Designing a nanobody against a DUF3168 domain-containing protein

The target is a DUF3168 domain-containing protein from Lachnospiraceae: MIDKRMDILVRMQKDLKTVCNNISLAYIPNPEEFPYIWINQTENPVAVVDMDNQECAVKPVIELHIQYQGNPEDGFRIAGEVDNTMRNMFFNRIQGWKQPAEINDSSILSLTAVYSRIIADGDYI

The starting nanobody, numbered sequentially along its chain, is: QVQLQESGGGLVQPGGSLRLSCAASGSVSSINWMGWYRQPPGKQREWVATILNDGELDYADSVKGRFAISRDNAKNTVYLQMNDLKPEDTAVYYCNANTMYGVSWGQGTQVTVSS

Computed backbone of the complex, before any changes:
């Protein structure tokens, strides 16, 4: 089974080390450090199998959630850096960055986007 | 959960050397990579060096050629060898560990380079 979630996490942690130090695959309900990025792979369907019915490629769907403090423009800056990292991993943004219409806790803001690409066996992240 | 303990900071003259240590305990198998950061007086925390589990290393431009990060896997300890220290290297140095559950930080160790 091809699953690149850990590789995506490590690449994001590395590429964003000057932007965001709190990035996880496991959801943190009350993060102690902001900004916080949660990487949620919602799907990982098989895209291609070979003649021996072995997985050759998958098409993961990656939901990214940014929680941050400050002004909305701080979130847009962080989202821009995250988008650069995802595009450098050849992920396409399939749902743009969304800001909630109403913020229940004015000290913590959020943005969400969805990315996907086909990942073949042996592809590097 | 990962616990981190830094040591090895102190006072040093310009041109001197120090070796910092960061001992990891707890869920150490969850660590993807570790890094060193520093916070100079009155400034924001800045990245210094990174070591990945596969041994890949990276350094901030300001410390390349003077600092060396290394790891002893048997001791779960990461080191930062700091040579040719300059007054601008004065800071609290922090170690971190990056896991799938987020980041863990040590409490920091003070490095002071007197001019």
């Amino acid at each position: 089974m091809i699953d690149k979630r850990m590789d995506i996490l490590v690449r994001m942690q590395k590429d964003l080390k000057t932007v965001c130090n709190n990035i996880s695959l496991a959801y943190i309900p009350n993060p102690e450090e902001f900004p916080y990025i949660w990487i949620n792979q919602t799907e990982n369907p098989v895209a291609v199998v070979d003649m021996d019915n072995q997985e050759c490629a998958v098409k993961p769907v990656i939901e990214l959630h940014i929680q941050y403090q400050g002004n909305p423009e701080d979130g847009f800056r962080i989202a821009g850096e995250v988008d650069n990292t995802m595009r450098n991993m050849f992920f396409n943004r399939i749902q743009g960055w969304k800001q909630p219409a109403e913020i229940n806790d004015s000290s913590i803001l959020s943005l969400t986007a969805v990315y996907s690409r086909i990942i073949a066996d042996g592809d590097y992240i | 959960q990962v616990q981190l303990q830094e040591s090895g900071g102190g006072l040093v003259q310009p041109g001197g050397s120090l070796r910092l240590s960061c001992a990891a305990s707890g869920s150490v198998s969850s660590i993807n990579w570790m890094g060193w950061y520093r916070q100079p007086p009155g400034k924001q925390r800045e990245w210094v060096a990174t070591i990945l589990n596969d041994g890949e290393l990276d350094y901030a431009d300001s410390v390349k050629g003077r600092f060396a990060i290394s790891r002893d896997n048997a001791k779960n300890t990461v080191y930062l060898q700091m040579n040719d220290l300059k007054p601008e290297d004065t800071a609290v140095y922090y170690c971190n560990a990056n896991t799938m559950y987020g980041v863990s930080w040590g409490q920091g160790t003070q490095v002071t380079v007197s001019s």

All structures and binding effects described here are predicted by computation, and none is measured in a laboratory.

What happens if the nanobody receives D58M in CDR2 and Y101F in CDR3? The variant comes out far behind the starting design in the prediction. D58 originally forms a salt bridge with target K17, and Y101 rests against target A26. Methionine removes the charge, phenylalanine removes a hydroxyl, and no reliable binding pose emerges. The lost bridge is a plausible cause, but neither replacement is tested alone.

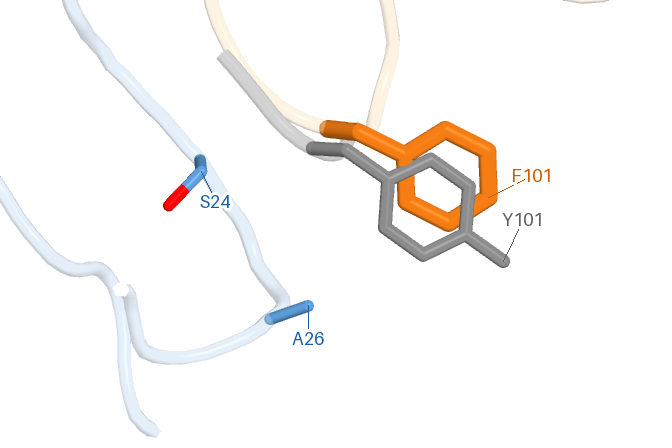
Y101F near target S24 and A26, with the old side chain gray, the new one orange and target residues blue. Each close-up shows one of several predicted models, with close polar atoms joined by dashes; the description keeps to bonds found in a majority of the models.

How does M100E in CDR3 fare? It is predicted to be damaging. M100 lies against target M6 and L25, and its backbone hydrogen bonds to those of target L25 and A26. With glutamate, the nanobody cannot be placed with confidence, probably because a charge is costly to bury among these nonpolar side chains.

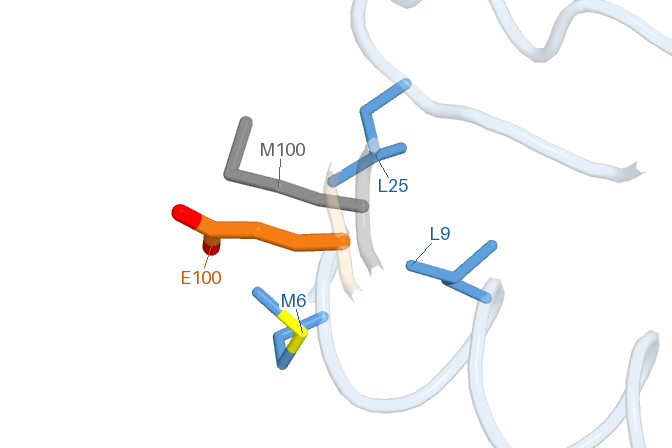
M100E with target M6, L9 and L25.

What about N98L, in the same loop? This variant is far superior by the score and becomes the current lead. The asparagine only grazes target Q13 and N21, whereas leucine packs against Q13. Binder W33 also gains contact with target K14, although binder M100 loses its backbone hydrogen bond to target A26. Leucine likely fills the space better without burying an unpaired amide: even a polar residue like glutamine offers carbon atoms to pack against.

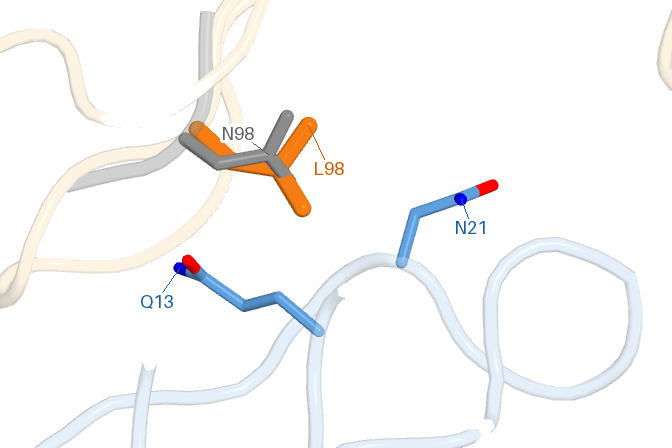
N98L with target Q13 and N21.

What do the CDR3 replacements N96R and Y101R do to the current lead? They are predicted to destabilize the complex greatly. Binder N96 sits at the fringe of target N21, and Y101 covers target A26. With both arginines, the pose becomes uncertain. Long, charged side chains may suit neither spot, though their effects cannot be separated.

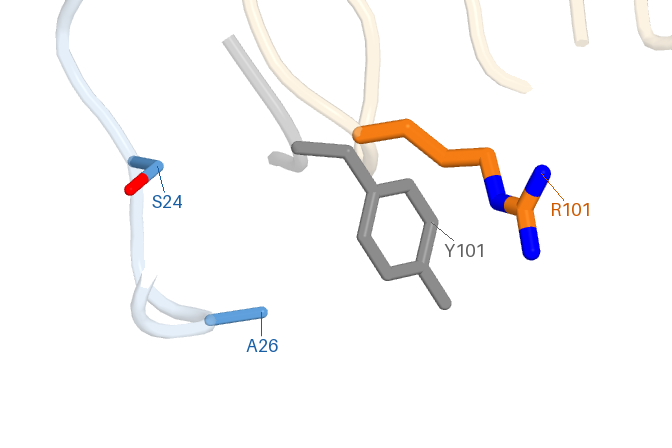
Y101R near target S24 and A26, with the variant laid onto the earlier design's pose.

And the pair N96Q and L98F? It falls far behind in the prediction. Glutamine lengthens the side chain that skims target N21, while phenylalanine puts a rigid ring where leucine meets target Q13. No dependable pose results. Both residues grow, so crowding is possible, but either could be responsible.

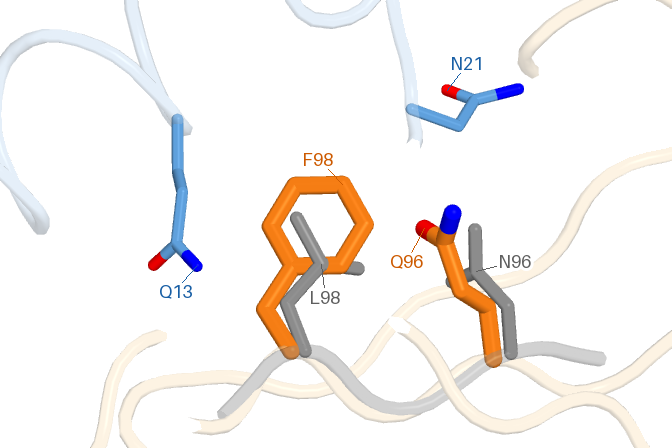
L98F and N96Q with target Q13 and N21.

What follows from V103S in CDR3? The replacement is predicted to be highly damaging. Valine nestles against target N21 and N22. Serine trades that packing for a hydrogen bond to the N21 backbone, and binder Y37 loses its own hydrogen bond to N21. A new polar contact is apparently poor compensation for a close-fitting side chain.

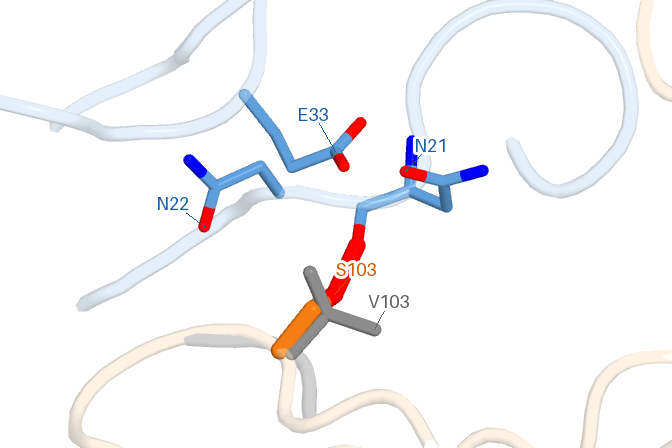
V103S with target N21, N22 and E33.

How does the nanobody respond to T99V in CDR3? The variant is far inferior by the score. T99 hydrogen bonds to target Q13 through its backbone, which valine could also do, yet the model finds no convincing pose. The contacts do not explain this. Since the side chains are similar in shape, threonine's hydroxyl may help support the loop.

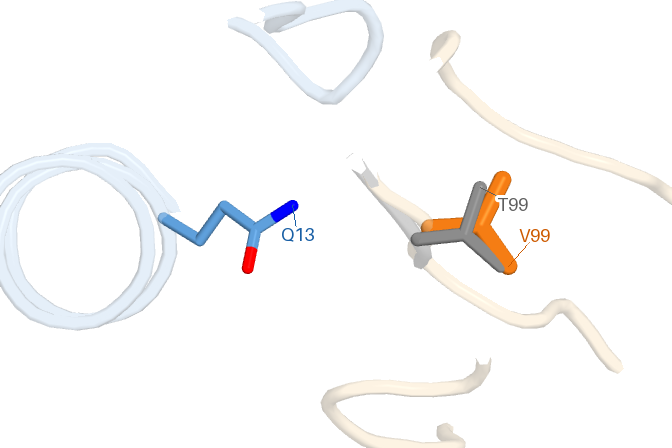
T99V with target Q13.

What does N32L in CDR1 bring? The prediction puts it far behind the current lead. Asparagine touches target V10 and hydrogen bonds to target Q13. Leucine instead packs against target M6 and L9, in the same helix. Although those are suitably nonpolar partners, the amide's bond to Q13 seems to be worth more.

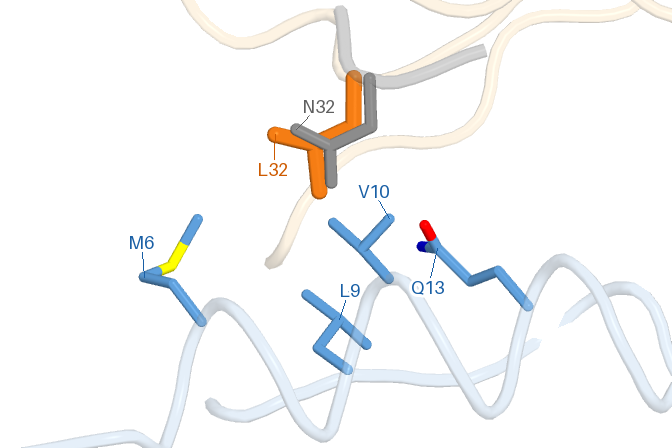
N32L with target M6, L9, V10 and Q13.

What if N32T is combined with G102F in CDR3? Together they are predicted to destabilize the complex severely. Threonine shortens the side chain that reaches target V10 and Q13, and phenylalanine adds bulk where glycine brushes the target strand at N22, I23 and S24. The binding arrangement is left unresolved. Either a lost hydrogen bond or crowding could account for it.

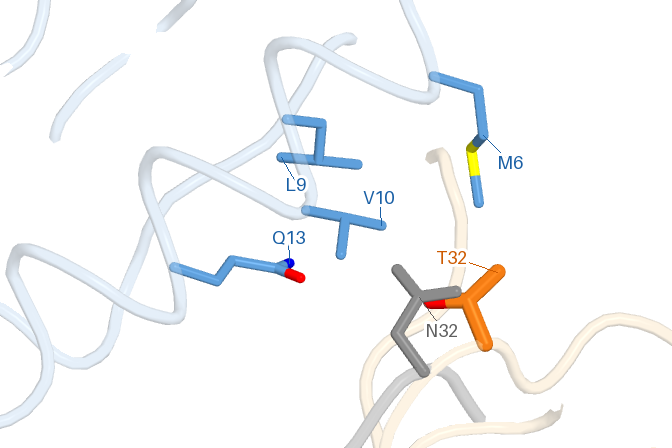
N32T with target M6, L9, V10 and Q13.

What is the effect of T50S in CDR2? It is predicted to be very damaging. Threonine makes only glancing contact with target K17, and serine makes no lasting contact. Binder M100 regains its backbone bond to target A26, but binder N32 and W33 both lose hydrogen bonds to target Q13. The missing methyl group may matter indirectly, by positioning neighboring residues.

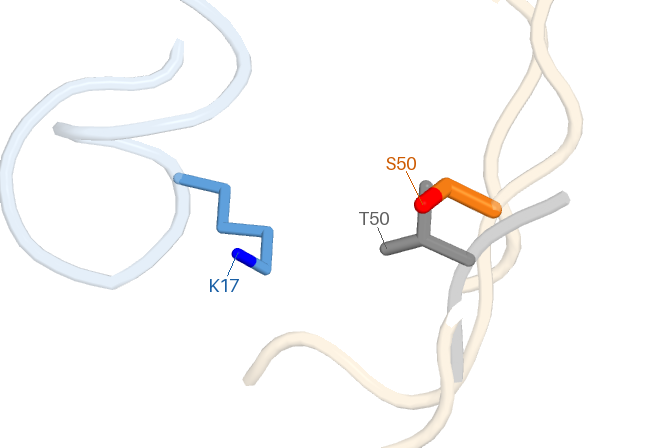
T50S with target K17.

Where do T99K and G102P leave the design? They leave it far behind in the prediction. Lysine adds length and charge at the position whose backbone bonds to target Q13, while proline constrains the loop beside target N22 through S24. No trustworthy pose remains, and either replacement might disturb the shape of CDR3.

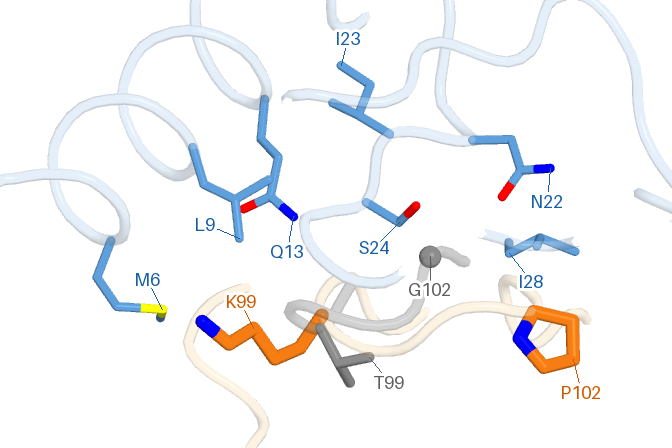
T99K and G102P, laid onto the earlier design's pose, with target M6, L9, Q13, N22, I23, S24 and I28.

What comes of W33I in CDR1 together with E56N in CDR2? The pair is predicted to be strongly advantageous, and both replacements pass into the current lead, joining N98L. Tryptophan lies across target V10, Q13 and K14 and hydrogen bonds to Q13; isoleucine keeps only the packing with Q13 and K14. E56 gives up its salt bridge to target K14, and asparagine finds no stable partner. Meanwhile, binder L98 gains contact with target N21. The smaller residue at 33 may let the surfaces settle together, and an exposed salt bridge can be worth little, but neither replacement can be credited separately.

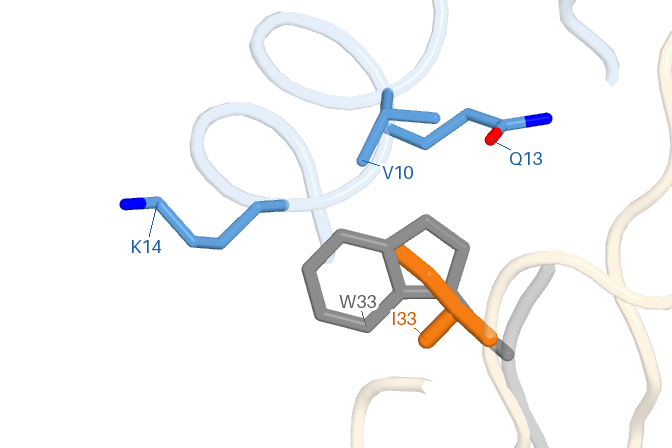
W33I with target V10, Q13 and K14.

How do L98H and G102S compare with this current lead? They are far inferior by the score. Histidine keeps leucine's contacts with target Q13 and N21 and adds a hydrogen bond to the N21 backbone. Serine grazes only target N22, where glycine also approaches I23 and S24. Elsewhere, binder V103 loses a backbone hydrogen bond to target N22, and binder W105 stops packing against target E33. Those losses suggest that one or both replacements shift CDR3.

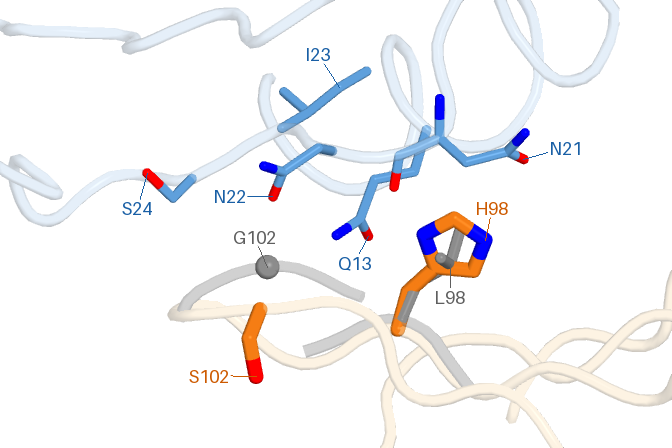
L98H and G102S with target Q13, N21, N22, I23 and S24.

What happens with L52F in CDR2 and T99A in CDR3? A large destabilization of the complex is predicted. Phenylalanine rests against target K14 as leucine does, and alanine retains the backbone bond to target Q13. However, binder V103 loses its backbone bond to target N22. This fits a supporting role for the threonine side chain, although the contacts explain little and L52F may contribute.

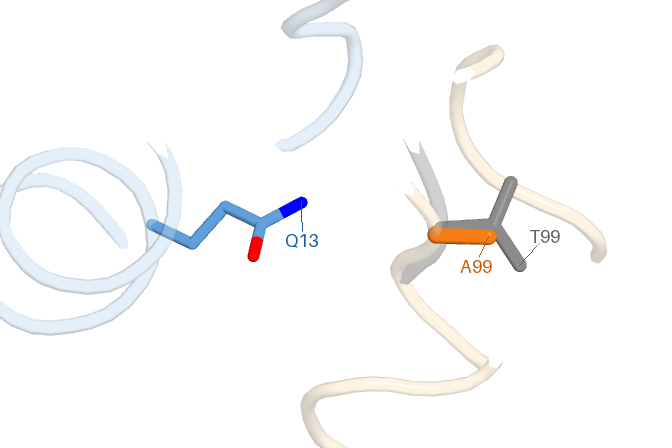
T99A with target Q13.

What about L57I in CDR2? It is predicted to be tolerated, scoring about level with the current lead, and is not carried forward. Neither residue keeps in contact with the target, so exchanging these similar nonpolar side chains probably leaves the interface alone.

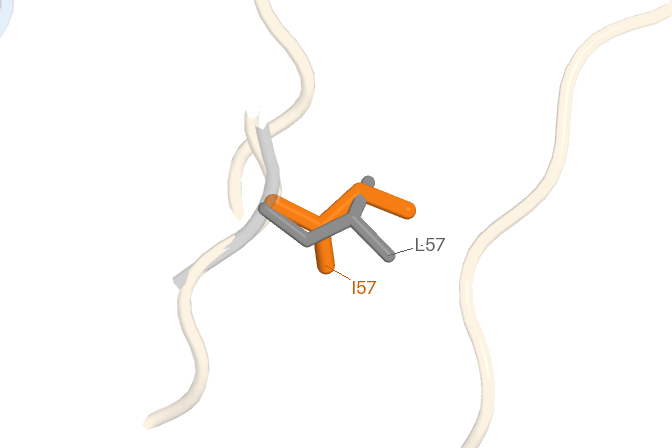
L57I, with no target residue close enough to be drawn.

How does L52F fare alongside G102P? The variant comes out far behind in the prediction. Position 52 still meets target K14, and proline packs against target S24 and I28, turning glycine's light touch into closer contact. But binder I33 loses contact with target K14, and binder L98 with target N21. The added bulk may push the nanobody out of its fit, though the blame cannot be divided.

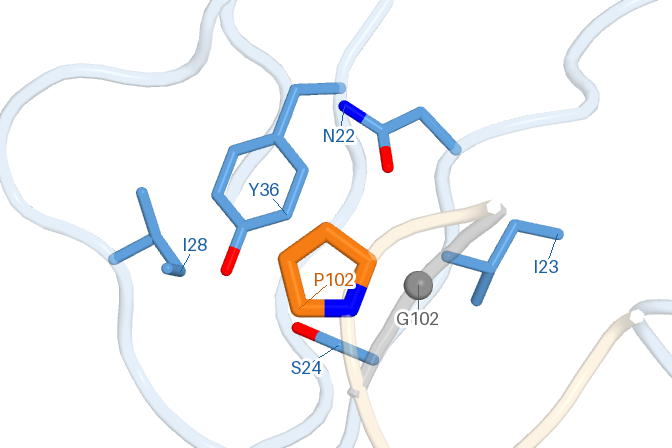
G102P with target N22, I23, S24, I28 and Y36.

The best design overall carries W33I, E56N and N98L. It is far superior to the start by the score, and its interface is predicted with confidence.

Its sequence is: QVQLQESGGGLVQPGGSLRLSCAASGSVSSINIMGWYRQPPGKQREWVATILNDGNLDYADSVKGRFAISRDNAKNTVYLQMNDLKPEDTAVYYCNALTMYGVSWGQGTQVTVSS

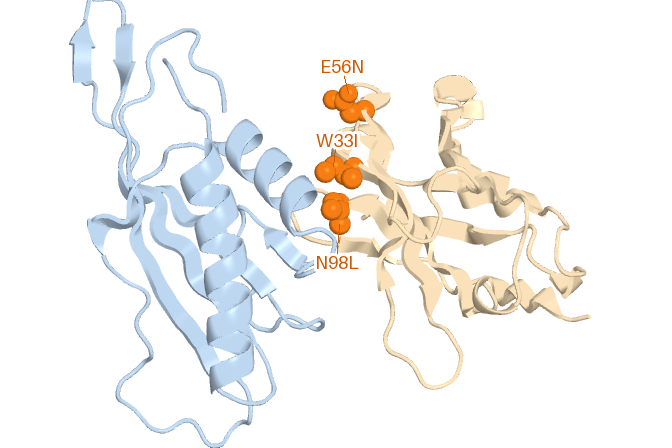
The whole final complex, with the target pale blue, the binder pale orange and the side chains that differ from the start as orange spheres.

So what does this target want from a binder? Along its helix, the predictions favor a hydrogen-bonding amide at binder N32 for target Q13, with aliphatic side chains at binder I33, L52 and L98 around target Q13 and K14. In CDR3 they favor threonine at 99, nonpolar M100 against target M6 and L25, and compact V103 against target N21 and N22, with the loop's backbone bonding to target Q13, N22 and L25.

The favored design also keeps binder Y101 over target A26 and acidic D58 paired with target K17. Its framework supplies aromatic and charged partners: W47 covers target K17 and T18, Y37 hydrogen bonds to target K17 and N21, W105 meets target N21 and E33, and R45 forms a salt bridge with E33. These framework positions go untested, and the support for D58, Y101, I33 and L52 comes only from paired replacements.

The predictions argue against an acid at binder position 100, leucine at 32, valine at 99, and trimming T50 or V103 to serine. Small residues at 96 and 102 also look safer, though every enlargement there comes with another replacement. Above all, they favor a snug overall fit: an added hydrogen bond or nonpolar contact can accompany a much poorer design, while the best one does without the salt bridge to target K14.